The binder covers a patch of a bacterial putative pterin-4-alpha-carbinolamine dehydratase where a helix lies beside the edge of a beta sheet. This 71-residue minibinder sets its first helix against the target's helix and pairs its third strand with that edge.

Target sequence: MSELKEKHCTPCKKETTPLNAEEIKHFKKKINEDWKVVDDKKIRKSFSVKDFNAAIAFAQKIAVLADEEDHHPDLGVHYGSVEVEISTHNIGGLSPNDFILAAKIDAI

Starting binder: MSAELRRALREARRFYEWLRRRYRGRPGVTHVLTVRIEGNVLTATIIFRAKNGDVLARAIFIFRARERPSQ

All structures and outcomes here are computed predictions, not measurements. Each candidate is built from, and compared with, the parent sequence, meaning the best design so far.

Binder E11, in the helix, rests on target F52 and I56, while L56, in the strand, grazes target D67 and H72. Does swapping E to F at position 11 and L to A at position 56 damage the interface?

Yes, predicted binding suffers greatly. The binder docks differently, with F11 against target A59, Q60 and A63, and A56 making no lasting contact. The new ring may favor another stretch of the target helix, though either swap could be responsible.

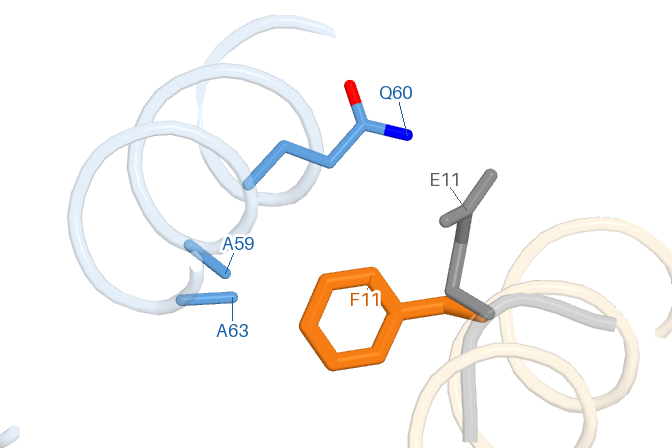
E to F at position 11, with the old binder overlaid on the new pose: old side chain gray, new one orange, and target A59, Q60 and A63 blue. Each close-up shows one of several predicted models, with close polar atoms joined by dashes; the discussion ignores those that don't recur across predictions.

On the binder's strand, F61 sits against target F52, I56 and V77, and F63 against target Y79. Which direction does binding move with F to Y at both positions 61 and 63?

Sharply downward, in the prediction. The binder can no longer be placed reliably. Burying a hydroxyl among the nonpolar neighbors of position 61 is a plausible cost, but this pair does not isolate it.

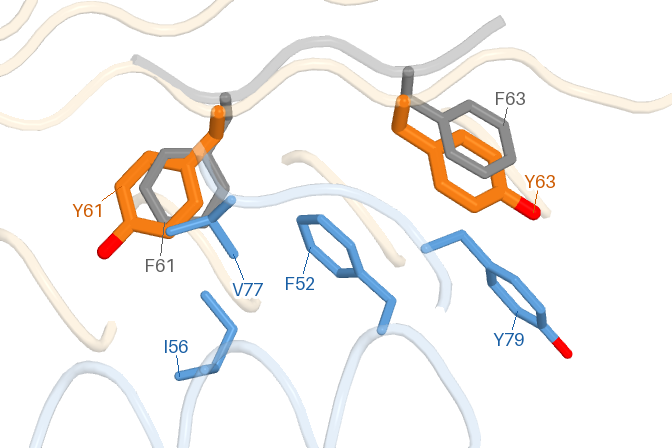
F to Y at positions 61 and 63, with target F52, I56, V77 and Y79.

In the binder's helix, L19 brushes target A63 and Y23 hydrogen-bonds to target D67. True or false: with L to Q at position 19 and Y to A at position 23, the candidate no longer binds as well as the parent sequence.

True, it is predicted to bind far less well. Neither new residue holds a contact, and the binder shifts, parting its E11 from target F52 and its R58 from target D74. Losing nonpolar bulk may unseat the helix.

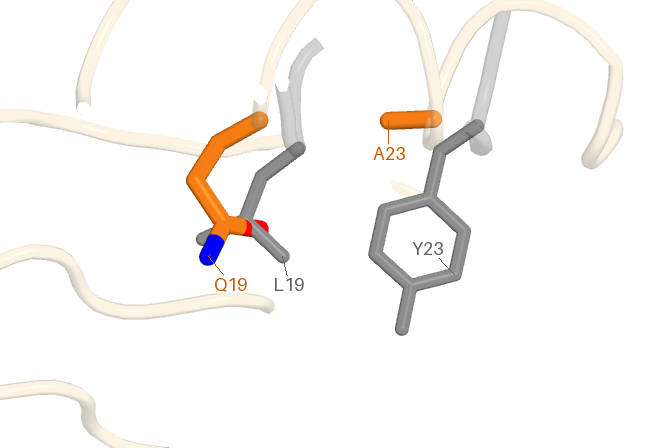
L to Q at position 19 and Y to A at position 23, with the old binder overlaid on the new pose.

Binder R58, on the strand, forms a salt bridge with target D74 and a backbone hydrogen bond with target L75. Imagine a candidate differing only by R to K at position 58. How would its affinity compare?

Its predicted affinity is lower. K58 keeps the backbone bond and still touches D74, but the salt bridge is gone. Charge alone seems insufficient, probably because arginine's longer, forked side chain reaches the carboxylate better.

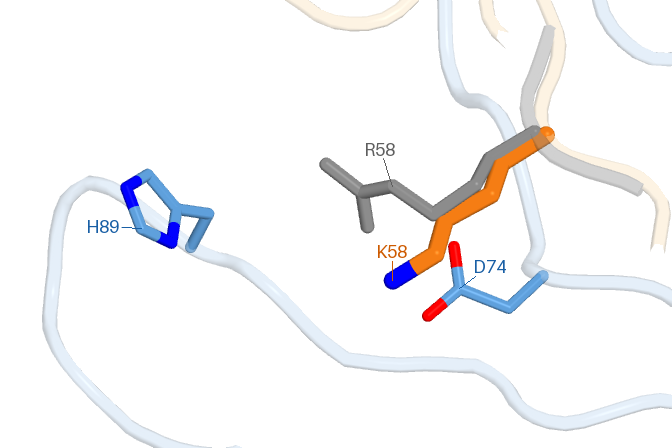
R to K at position 58, with target D74 and H89.

Binder E11 lies on target F52 and I56, while I62 touches target H78 and pairs with the backbone of target V77. Does swapping E to R at position 11 and I to T at position 62 harm the interface?

No, binding is predicted to benefit, and both swaps enter the parent sequence. R11 keeps the old contacts and adds a hydrogen bond to target N53. T62 retains the backbone pairing but leaves H78. The added bond may help, as may threonine's preference for strands.

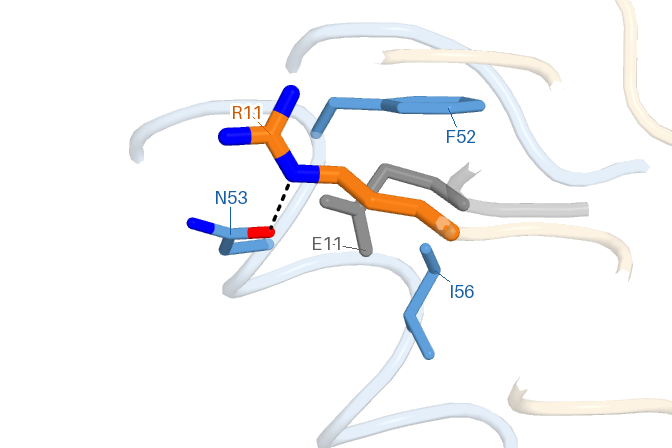
E to R at position 11, with target F52, N53 and I56.

Binder A57, on the pairing strand, has no consistent contact with the target. Which way does binding move with A to F at position 57?

Upward, as modelled, and the swap is kept. F57 reaches target A63 and L75, spanning helix and sheet. Nearby, binder L56 gains a backbone hydrogen bond to target H72, and binder A59 meets target L75. The ring likely fills a gap and seats the strand more closely.

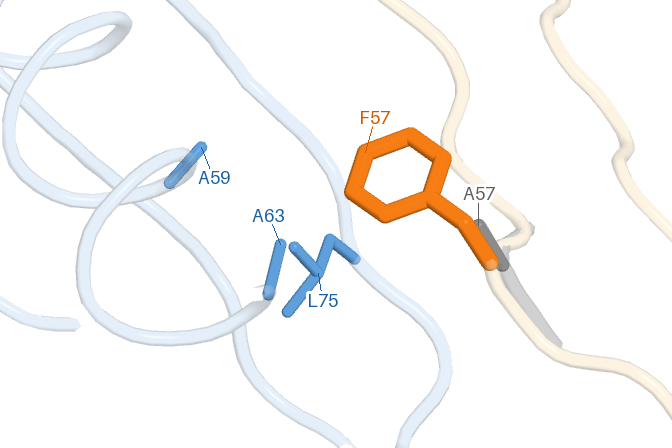
A to F at position 57, with target A59, A63 and L75.

Binder R11 bonds to target N53 and touches I56. Farther along the helix, R22 lies on target V64 and forms a salt bridge with D67. True or false: with R to E at position 11 and R to F at position 22, binding falls short of the parent sequence.

True, predicted binding is weaker. E11 only skims N53 and I56. F22 lies against target A63, V64 and D67, and binder R26 takes over the salt bridge as Y23 leaves D67. Losing the N53 bond may contribute, though the swaps are not separated.

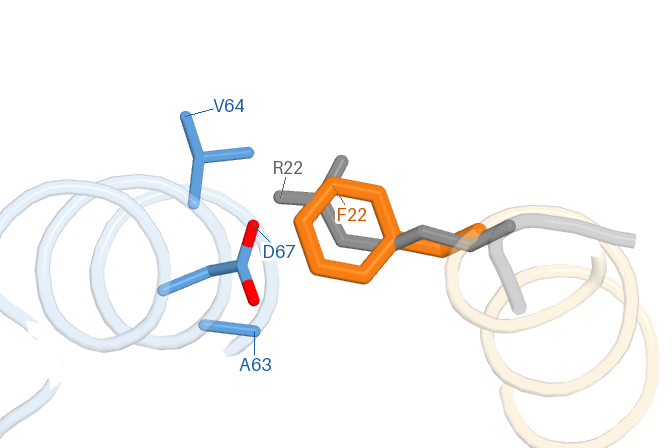
R to F at position 22, with target A63, V64 and D67.

Binder R11 engages target N53 and I56, and F57 spans target A63 and L75. Picture a candidate with R to K at position 11 and F to I at position 57. How would its affinity compare?

It is computed to be lower. K11 still bonds to N53, but I57 hardly reaches its partners, and binder L56 and A59 lose their links to target H72 and L75. This suggests that isoleucine is too short to replace the ring, although lysine may share the blame.

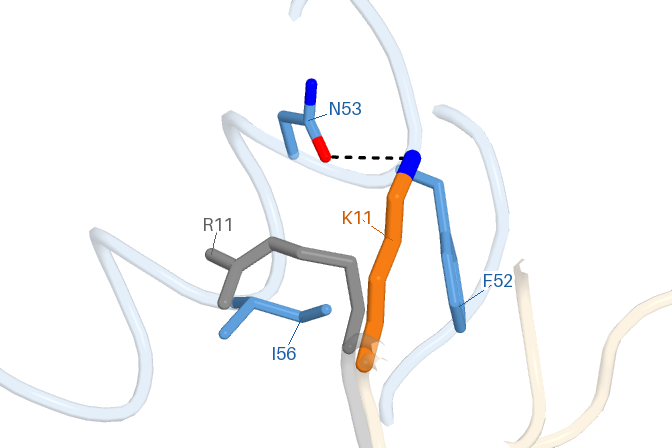
R to K at position 11, with target F52, N53 and I56.

Binder G25 sits in a loop, without a regular partner on the target. Does G to H at position 25 damage the interface?

No, binding is expected to hold, and the parent sequence stays. H25 makes no lasting contact either, which probably explains the tolerance.

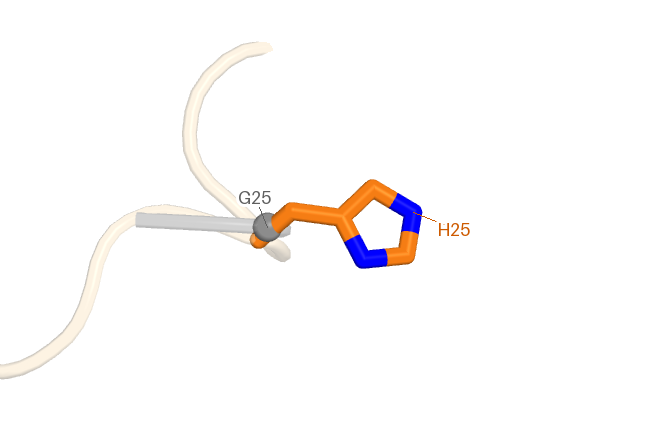
G to H at position 25 of the binder.

Binder F15, mid-helix, nestles against target I56, A59 and Q60, while I60 makes backbone hydrogen bonds with target L75 and V77. Which direction does binding take with F to N at position 15 and I to V at position 60?

Steeply downward, by prediction. N15 touches I56 and hydrogen-bonds to Q60 but misses target A59, and binder W18 loses target A63. V60 preserves the backbone bonds. A small amide probably cannot replace the ring's nonpolar surface, though valine may also cost something.

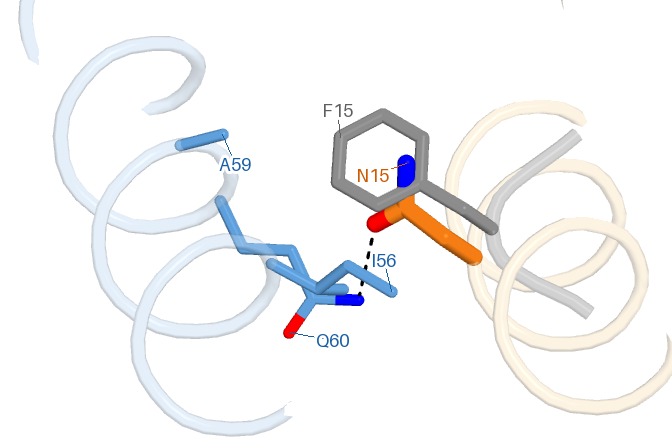
F to N at position 15, with target I56, A59 and Q60.

Binder Y23 bonds to target D67, and F61 contacts target F52, I56 and V77. True or false: with Y to L at position 23 and F to Y at position 61, the candidate binds less well than the parent sequence.

True, and the predicted loss is large. No trustworthy bound arrangement emerges. Both candidates carrying Y61 behave this way, suggesting that this site disfavors a hydroxyl, although each has a second swap.

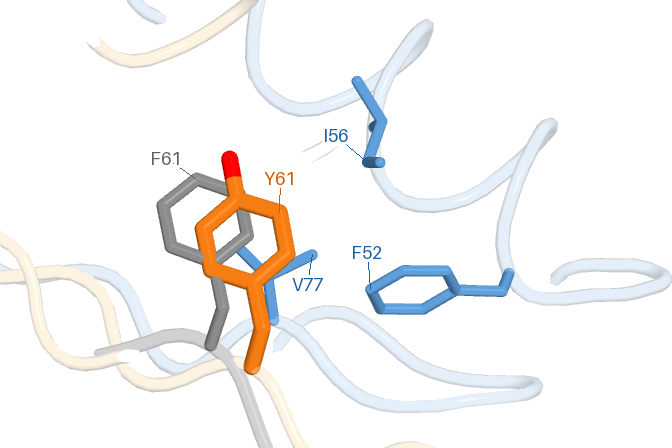
F to Y at position 61, with target F52, I56 and V77.

Binder R22 meets target V64 and D67, and I60 pairs with target L75 and V77. Suppose the only differences are R to F at position 22 and I to V at position 60. How would affinity compare?

Modelled affinity is lower. F22 again covers target A63, V64 and D67, and binder R26 gains D67 while Y23 loses it and W18 loses A63. V60 keeps its backbone bonds, so any cost of valine is not visible in its target contacts.

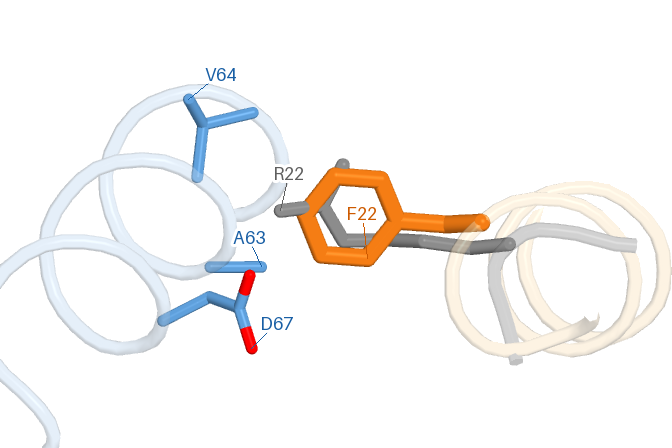
R to F at position 22, beside target A63, V64 and D67.

Binder W18 stretches from the helix across target Q60, A63 and V64, and F63 now rests on target F52. Would W to Y at position 18 with F to L at position 63 hurt the interface?

Yes, computed binding suffers badly. Y18 only grazes those helix residues, L63 touches target Y79 instead of F52, and binder Y23 loses target D67. Tryptophan's broad face may be needed here, though the leucine's share is unknown.

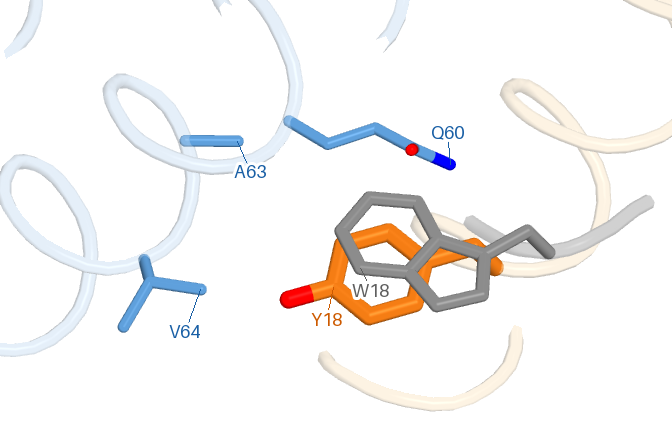
W to Y at position 18, with target Q60, A63 and V64.

Binder R11 contacts target N53 and I56, and F63 contacts target F52. Where does binding go with R to S at position 11 and F to W at position 63?

The prediction moves far downward. S11 touches I56 but makes no bond to N53. W63 meets target F52 and V77, while binder F61 loses F52 and F15 loses I56. Serine may be too short, and tryptophan may crowd neighboring rings.

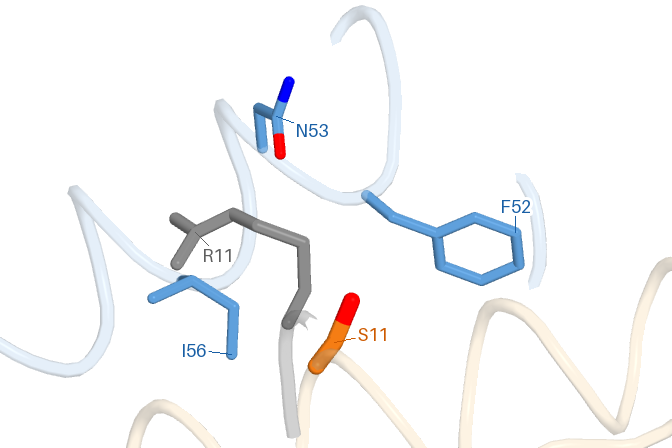
R to S at position 11, with target F52, N53 and I56.

Binder I60 pairs with target L75 and V77, and F63 leans on target F52. True or false: I to M at position 60 with F to Y at position 63 weakens binding.

False; it is predicted to bind about as well, and the parent sequence is unchanged. M60 keeps the backbone bonds, and Y63 touches target F52 and Y79. A hydroxyl seems easier to accommodate here than at binder position 61.

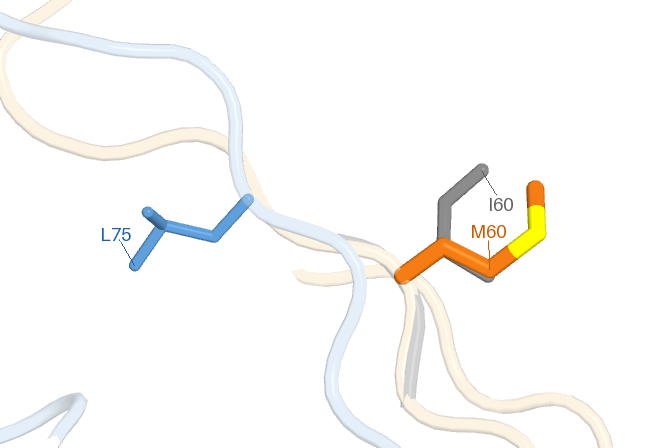
I to M at position 60, with target L75.

In the binder's helix, A12 has no persistent target contact, while R22 meets target V64 and D67. Imagine a candidate with A to I at position 12 and R to F at position 22. How would its affinity compare?

Its predicted affinity is higher, and both swaps are carried forward. I12 reaches target F52, F22 lies on target V64 and D67, and binder R26 forms the D67 salt bridge as Y23 lets go. Since F22 also appears in two poorer candidates, the added nonpolar contact from I12 is the likelier benefit, but neither swap is tested alone.

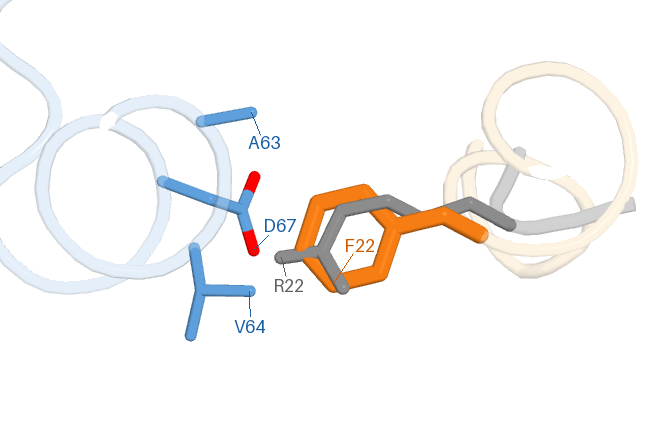
R to F at position 22, near target A63, V64 and D67.

Binder F63 still rests on target F52. Does F to M at position 63 damage the interface?

No, predicted binding holds, and the parent sequence keeps F63. M63 touches target F52 and Y79, so a flexible nonpolar chain apparently can stand in for the ring.

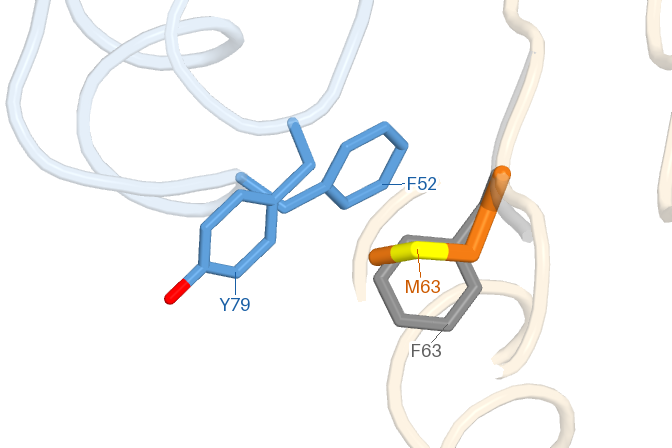
F to M at position 63, with target F52 and Y79.

The best design overall combines E to R at position 11, A to I at position 12, R to F at position 22, A to F at position 57 and I to T at position 62. It ranks far above the starting binder, with a confidently predicted interface.

Final binder: MSAELRRALRRIRRFYEWLRRFYRGRPGVTHVLTVRIEGNVLTATIIFRAKNGDVLFRAIFTFRARERPSQ

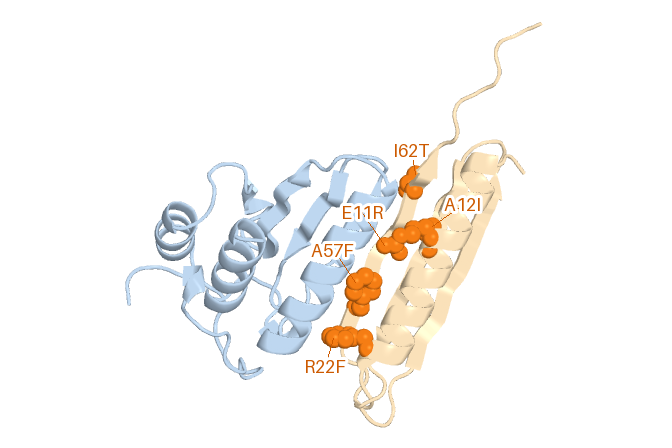
The whole final complex, with the target pale blue, the binder pale orange and side chains that differ from the start as orange spheres.

The predictions favor a binder whose strand pairs with target L75 and V77 through the backbone at positions 58, 60 and 62, while large nonpolar side chains cover the adjoining helix. Binder F57 has the most direct support, and paired swaps point to F15, W18, F61 and isoleucine at position 12. Among polar contacts, they favor arginine at binder position 58 for target D74, a long hydrogen-bond donor at position 11 for target N53, and probably a nearby arginine for target D67.

Binder position 25 accepts histidine, and position 63 accepts methionine, or tyrosine alongside M60. The predictions argue against lysine at binder position 58 and, less certainly because the swaps come in pairs, against a hydroxyl at 61, smaller residues at 15, 18 or 57, valine at 60, an aromatic or short residue at 11, and stripping nonpolar bulk from 19 and 23 together.